The target, cilia- and flagella-associated protein 36 from Triparma: MDPILEALLHFFDSDEIKRTFRDFYSSYGAAFSTSDDGEHNHRAYEAFTSYEGLFAKEMESFCEKEGVREEEVVGALHLGLRGKGGESKDGEGERQDEDALADETRGLISNLLAALDFSSFAERMEEEEERNKRAMEDAEMLGL

The starting antibody Fv: VH: QVQLKESGPGLVAPSQSLSITCTVSGFSLTSAVVNWVRQPPGKGLEWLGMISESGSTNYNSALKSRLSISKDNSKSQVFLKMNSLHTDDTARYYCARQQIFRFAYWGQGTTLTVSS VL: DIQMTQSPASLSASVGETVTITCRASGNINNAVAWYQQKQGKSPQLLVYYASYLADGVPSRFSGSGSGTQYSLKINSLQPEDFGSYYCQHVDYSTATFGGGTKLEIK

In silico complex, binder last:
């Protein structure tokens, strides 16, 4: 594992940070799944600015503490995503305790990257919109 | 431009207390982890403790009862205090700034001699 | 409490030789190892961190390796300026432990 990435995961490993991610995605993800198309870009960028603002001071503190630039942090986070399920890429997806920890770690990497890069934020929000769409479709079927 | 410089009393009698100051420049203590290390003459390096950016401390368990690390962020100073000095505490004392799994910057050290 | 057992305690070698210094941790330290060089009367200087990352300005003849509990510093083609003391260190977020050191002397 890259040393910048390991230091990031340690610095941001707290219940408060995890709760902040959950609260943001449940609030804004649902809002995006019902947005008008004509306003989507403005709302996405406003959501990104709000999301970035939640972690801006902590990220700046990390960078100053460790003597790294933000671009190096972004690079380390991208490298961490490329290592996602390296051993279990195709049909090897046997879930164990190590796989569950790798999934948790991958989630944190993705959430941190979304705080630093609008393209990564947009991809993450599209995933959340798709999950909410499927959950609504499933709820409608059960209400038969 | 990052610098650390230790200053202390030089010579102290046994049973007395030590106070050494690490004065830093080129970075803010509000965003830095500083460690203390000592080296007795002709011997190896011994970690004493650290103070984090938030002011949390941790100490070498063998010395914990005698050590206290504190800082003044506005003065850019970190303080090492050691009580109940012994002649075995004779050493060169260093402060060092920690970054990603290493002590990246070291002071020149200051010598403490504990003698009657 | 992690202990670092460094060996050998002293080593004699000639210019141009290759030497290896080792450290064993009392438990798995997940590459959280740094290596320092100390010249007589000077402060320690960082050589390697996170087991294998070479610090800025350090010659490429220095290299670090290892995993788990076993770590090594290798110096290829020794130069006159490489003689001195070497220390391994376990270092994490709130604690550190130095190895006992290795004095590298000219033969």
């Amino acid at each position: 594992m890259d040393p910048i990435l390991e230091a990031l995961l340690h610095f941001f490993d707290s219940d408060e940070i995890k709760r902040t991610f959950r609260d943001f995605y449940s609030s804004y993800g649902a809002a995006f799944s019902t947005s008008d198309d004509g306003e989507h870009n403005h709302r996405a960028y406003e959501a990104f600015t709000s999301y970035e603002g939640l972690f801006a001071k902590e990220m700046e503190s990390f960078c100053e503490k460790e003597g790294v630039r933000e671009e190096e942090v972004v690079g380390a986070l991208h490298l961490g995503l490329r290592g996602k399920g390296g051993e279990s890429k195709d049909g090897e997806g046997e879930r164990q305790d190590e796989d569950a920890l790798a999934d948790e770690t991958r989630g944190l990497i993705s959430n941190l990257l979304a705080a630093l890069d609008f393209s990564s934020f947009a991809e993450r929000m599209e995933e959340e919109e798709e999950r909410n769409k499927r959950a609504m479709e499933d709820a409608e079927m059960l209400g038969l | 431009q990052v610098q650390l410089k230790e200053s202390g009393p030089g010579l102290v009698a046994p049973s007395q207390s030590l106070s050494i100051t690490c004065t830093v420049s080129g970075f803010s203590l509000t965003s830095a982890v500083v460690n203390w290390v000592r080296q007795p003459p002709g011997k190896g390096l011994e970690w004493l403790g650290m103070i984090s950016e938030s002011g949390s401390t941790n100490y070498n368990s063998a010395l914990k009862s005698r050590l206290s690390i504190s800082k003044d962020n506005s003065k850019s100073q970190v303080f090492l205090k050691m009580n109940s000095l012994h002649t075995d505490d004779t050493a060169r004392y260093y402060c060092a700034r920690q970054q990603i799994f290493r002590f990246a910057y070291w002071g020149q050290g200051t010598t403490l001699t504990v003698s009657s | 409490d992690i202990q670092m057992t460094q060996s050998p305690a002293s080593l004699s070698a000639s210019v141009g030789e290759t030497v290896t210094i080792t450290c064993r941790a009392s438990g798995n330290i997940n590459n959280a190892v740094a290596w320092y060089q100390q010249k007589q009367g000077k402060s320690p200087q960082l050589l390697v961190y996170y087991a294998s990352y070479l610090a800025d300005g350090v010659p490429s003849r220095f290299s670090g390796s290892g995993s788990g509990t076993q770590y090594s510093l290798k110096i290829n083609s020794l130069q006159p300026e490489d003689f001195g003391s070497y220390y391994c260190q376990h270092v994490d977020y709130s604690t550190a432990t130095f190895g006992g050191g290795t004095k590298l002397e000219i033969k």

The site spanned two helical stretches of the target. On the first, Pro3 and Glu6 met the antibody's light chain (LC), with Tyr93 reaching His10. On the second, Glu64, Lys65 and Glu66 met the heavy chain (HC), whose CDR-H3 loop bridged both stretches. Residues are numbered sequentially along each chain, not by an antibody scheme. All structures and binding effects here, however plausible, are predictions rather than measurements.

Each variant was compared with the template, meaning the best design so far, which was initially the starting Fv.

The first variant paired HC V33I with LC N30Y and was probably a far worse binder. HC Val33 had only grazed the target's Lys65, and LC Asn30 had no lasting contact. The variant could not be placed reliably on the target. Both side chains grew, so crowding is possible, but neither mutation can be blamed alone.

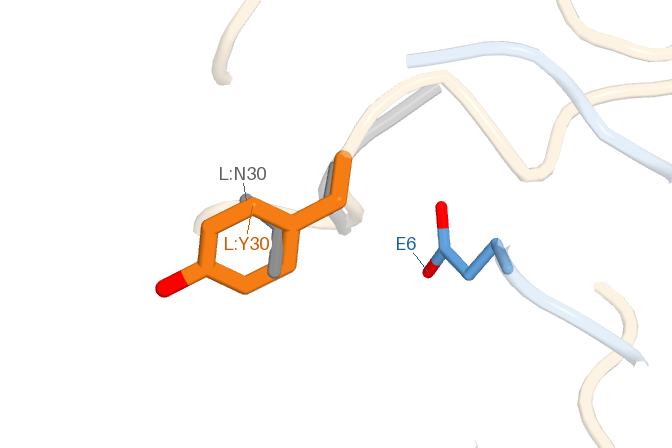
LC N30Y near the target's Glu6, with the variant laid onto the earlier pose and the old side chain in gray, the new one in orange and target residues in blue. Only one of the repeated predictions is pictured each time, with dashes for its possible hydrogen bonds; the text goes by what most predictions agree on, which may be fewer bonds.

The HC E53Y variant was predicted to bind far less avidly than the template. HC Glu53 had lain against the target's Lys65 and formed a salt bridge with it. Tyrosine is bulkier and uncharged, which may explain why no convincing binding mode remained.

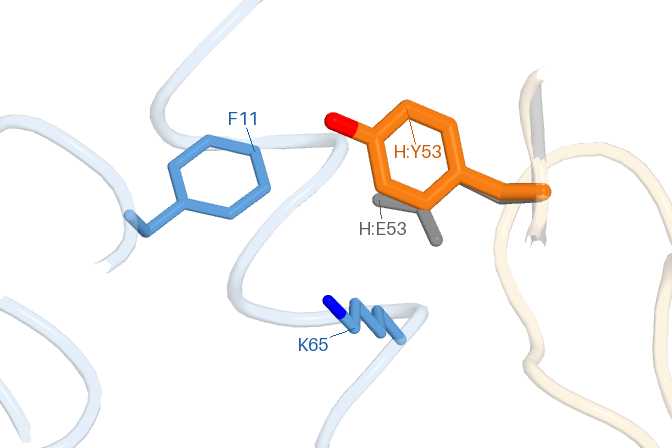
HC E53Y beside the target's Phe11 and Lys65, with the variant laid onto the earlier pose.

For HC Q99K, the computed effect was strongly unfavorable. HC Gln99 had rested against the target's Glu66, so lysine might have seemed a natural partner, yet the model found no dependable complex. A nearby opposite charge helps only if the side chain fits and points toward it.

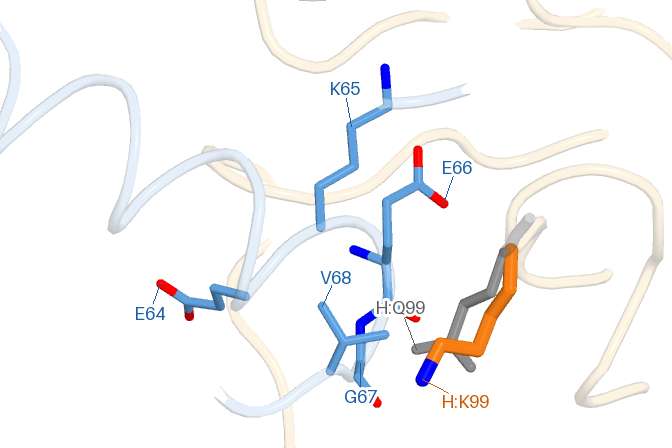
HC Q99K among target residues Glu64 to Val68, with the variant laid onto the earlier pose.

Against HC E53D plus I100K, the template was expected to remain much the better binder. HC Glu53 had paired with the target's Lys65, while HC Ile100 nestled against Pro3, Ile4 and Glu66 and hydrogen-bonded to Glu66 through its backbone. The variant's placement was uncertain. Shortening the acid or putting a charge into a largely nonpolar contact could each have contributed.

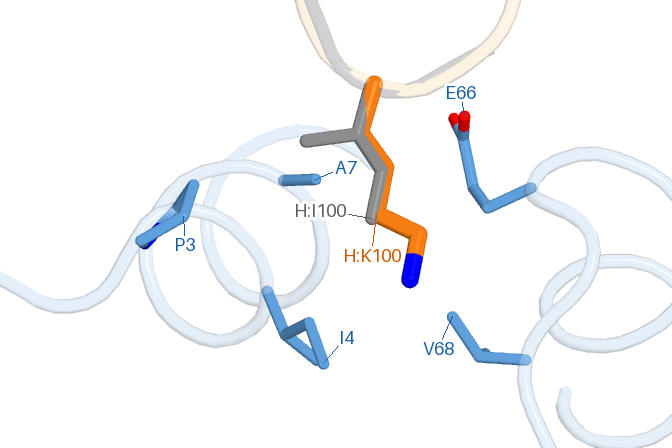
HC I100K near the target's Pro3, Ile4, Ala7 and Glu66, with the variant laid onto the earlier pose.

In silico, LC Y53D sharply lowered affinity. The ring of LC Tyr53 had covered the target's Pro3, and with aspartate the antibody had no well-defined position. A small acid offers proline little packing surface and may also be repelled by the target's Asp2.

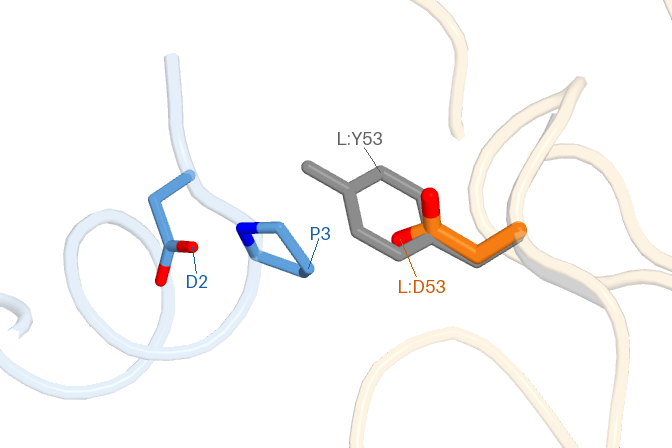
LC Y53D beside the target's Asp2 and Pro3, with the variant laid onto the earlier pose.

LC Y50F together with Y53F probably made a much poorer binder. Both tyrosines had touched the target's Pro3, and LC Tyr50 also packed against and hydrogen-bonded to Glu6. The modelled antibody moved to another site, with Phe50 against the target's Leu81, Arg106, Ile109 and Leu113, and Phe53 against Ser110, Leu113 and Ala114. Removing the hydroxyls may have cost a polar anchor and left rings that preferred a greasier patch.

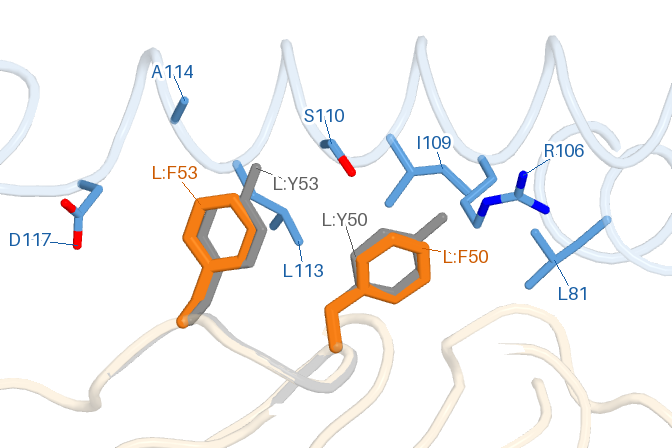
LC Y50F and Y53F near the target's Leu81, Arg106, Ile109, Ser110, Leu113 and Ala114, with the old binder laid onto the new pose.

The variant carrying HC V33Y and LC Y93G was likely to bind far more weakly than the template. LC Tyr93 had leaned on the target's His10 and hydrogen-bonded to the backbone of Glu6, neither of which a residue without a side chain could be expected to reproduce. Meanwhile, a large ring replaced HC Val33 near Lys65. No trustworthy complex emerged, and the two effects could not be separated.

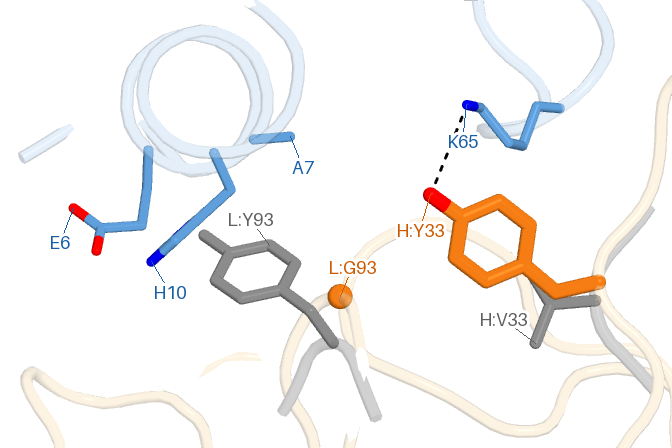
LC Y93G and HC V33Y with the target's Glu6, Ala7, His10 and Lys65.

HC S31K had a favorable predicted effect on binding. HC Ser31 had hydrogen-bonded to the target's Glu64. Lysine formed a salt bridge with that residue and packed against both it and Ser61, while HC Ile100 picked up a contact with Ala7. The longer, positively charged side chain apparently suited this acidic spot, and the variant became the template.

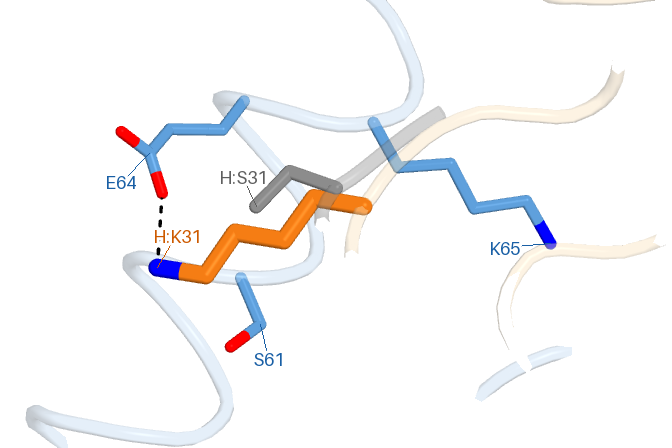
HC S31K with the target's Ser61, Glu64 and Lys65.

With HC E53D alone, the new template was roughly matched in predicted binding. Aspartate kept the packing and salt bridge that glutamate had made with the target's Lys65, although HC Lys31 lost its bridge to Glu64. Charge seemed to matter more than length here, which casts suspicion on I100K in the earlier pair, though that used a different template. Glu53 stayed.

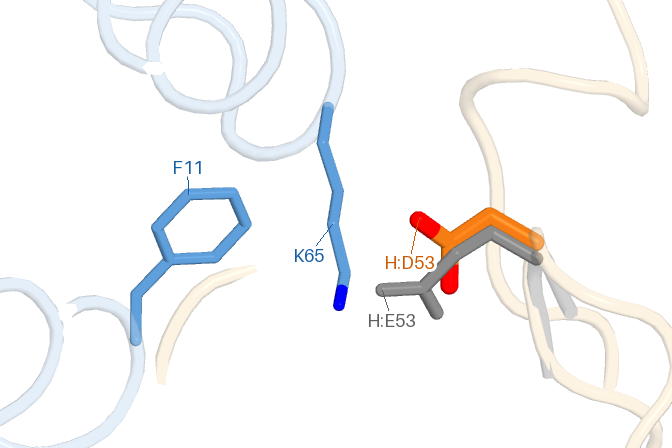
HC E53D with the target's Phe11 and Lys65.

In the calculations, HC R97E plus Q99H greatly reduced affinity. HC Arg97 had hydrogen-bonded to the backbone of the target's Glu64 and Lys65, and HC Gln99 had touched Glu66. The variant found no secure fit. Glutamate cannot donate those bonds and brings negative charge to an acidic stretch, but the histidine may have contributed too.

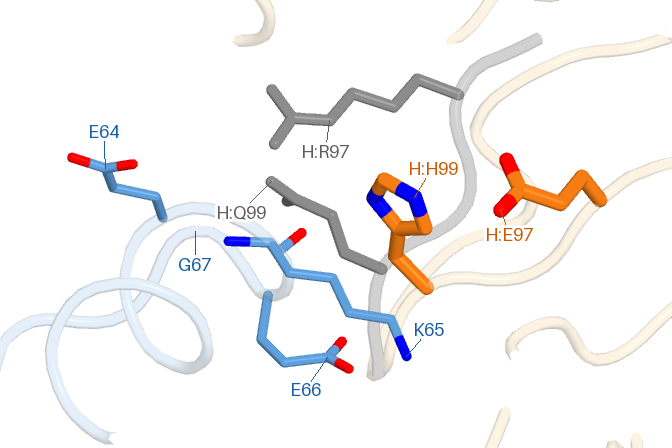
HC Q99H and R97E with target residues Glu64 to Gly67.

HC Q99R was probably a far worse binder as well. As with lysine, the glutamine's contact with the target's Glu66 gave way to an unreliable model of the complex. This position may not accommodate a long, positive side chain, although the contacts do not show why.

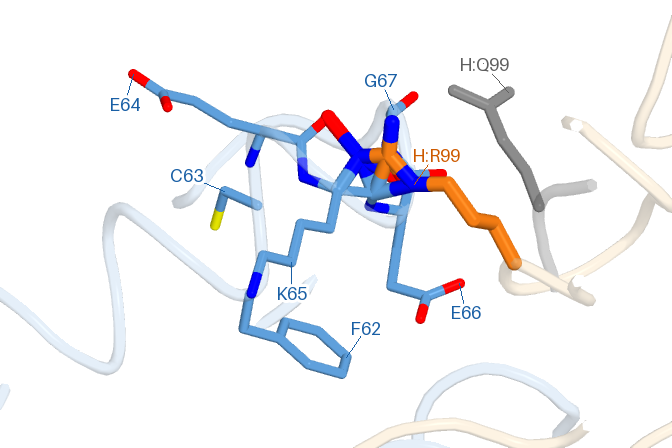
HC Q99R with target residues Phe62 to Gly67.

The HC R97S variant was expected to bind much less tightly than the template, and its binding mode was unresolved. Serine is probably too short to reach the target backbone at Glu64 and Lys65. Since no negative charge was added this time, losing the arginine appeared costly in itself.

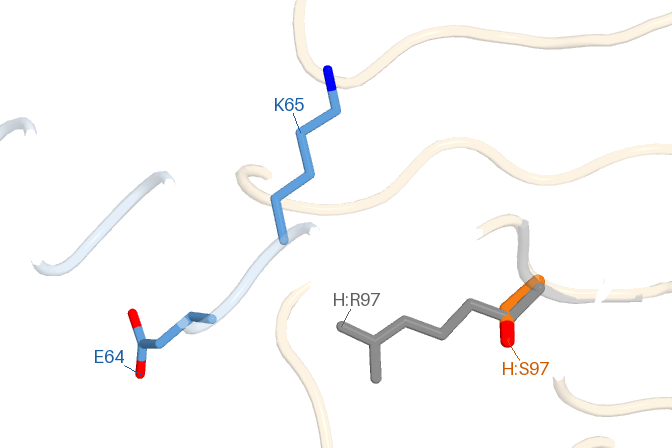
HC R97S near the target's Glu64 and Lys65, with the variant laid onto the earlier pose.

For HC I100V combined with LC A32R, the computed effect was favorable. HC Val100 kept isoleucine's contacts with the target's Pro3, Ile4 and Glu66, including the backbone hydrogen bond. It gave up Ala7, which HC Phe101 now touched. LC Ala32 had made no persistent contact, whereas arginine formed a salt bridge with Glu6. HC Lys31 also gained a hydrogen bond to Ser61. The new charge pair is an appealing explanation, but neither mutation was tested alone. Both entered the template.

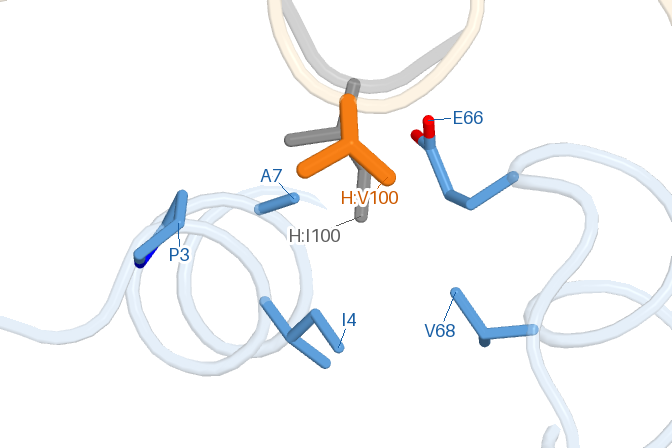
HC I100V with the target's Pro3, Ile4, Ala7, Glu66 and Val68.

Faced with LC R32H plus Y50R, the template was predicted to stay far ahead. LC His32 touched the target's Pro3 and made a hydrogen bond to Glu6 in place of the salt bridge. LC Arg50 paired with Asp2 and packed against Pro3 and Ile4, but lost tyrosine's hydrogen bonds to Glu6 and the Met1 backbone.

The antibody also shifted. HC Gln99 gained a hydrogen bond to the target backbone at Lys65, as did HC Arg102 at Glu66 and Gly67. However, HC Lys31 lost its Ser61 bond and Glu64 packing, and HC Arg97 lost its bond to Glu64. The new contacts apparently did not make up for the old ones.

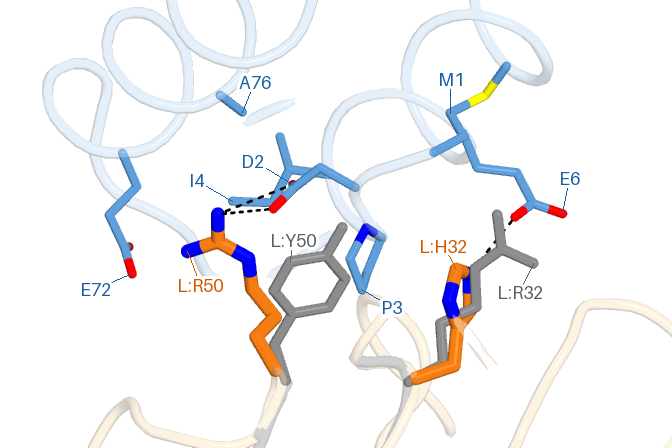
LC Y50R and R32H near the target's Met1, Asp2, Pro3, Ile4 and Glu6, with the old binder laid onto the new pose.

In silico, LC Y93F left affinity about unchanged. In this template LC Tyr93 simply packed against the target's His10, and phenylalanine did the same, suggesting that the hydroxyl was dispensable. Elsewhere, HC Lys31 lost its bond to Ser61 and HC Phe101 its contact with Ala7. The template was kept.

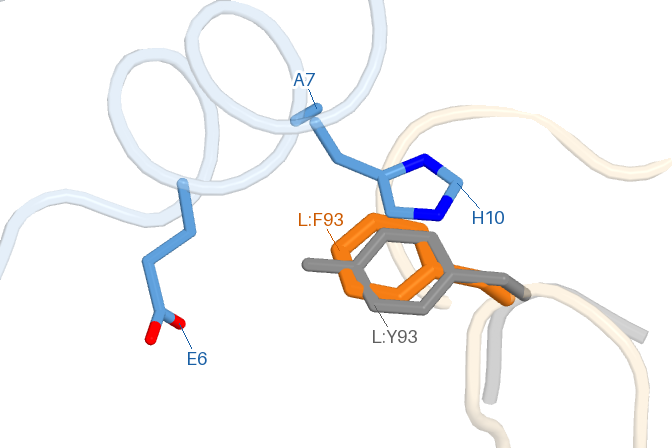
LC Y93F with the target's Glu6, Ala7 and His10.

The best design carried HC S31K, HC I100V and LC A32R, and was predicted to bind far better than the start, with a confidently modelled interface: VH: QVQLKESGPGLVAPSQSLSITCTVSGFSLTKAVVNWVRQPPGKGLEWLGMISESGSTNYNSALKSRLSISKDNSKSQVFLKMNSLHTDDTARYYCARQQVFRFAYWGQGTTLTVSS VL: DIQMTQSPASLSASVGETVTITCRASGNINNRVAWYQQKQGKSPQLLVYYASYLADGVPSRFSGSGSGTQYSLKINSLQPEDFGSYYCQHVDYSTATFGGGTKLEIK

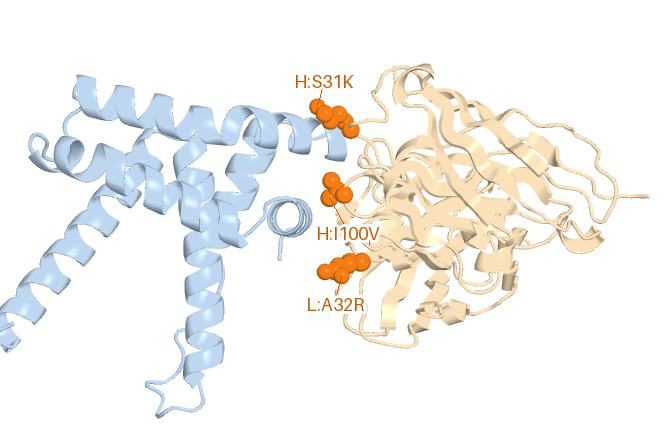
The final complex, with the target in pale blue, the binder in pale orange and side chains that differ from the start as orange spheres.

For this target, the predictions favored well-placed complementary charges around a nonpolar core. That meant lysine at HC 31 for the target's Glu64, either acid at HC 53 for Lys65, and arginine at HC 97 for the backbone of both. Arginine at LC 32 paired with Glu6, though its benefit was seen only alongside valine at HC 100.

The favored core had valine or isoleucine at HC 100 against the target's Pro3 and Ile4, supported by HC Phe101 and tyrosines at LC 50 and 53. Either tyrosine or phenylalanine served at LC 93 against His10.

The predictions argued against replacing HC Gln99 with lysine or arginine, removing HC Arg97, putting tyrosine at HC 53 or aspartate at LC 53, and stripping the hydroxyls from both LC Tyr50 and Tyr53. Lysine at HC 100 and larger residues at HC 33 also fared badly, but were tested only in combination with other mutations.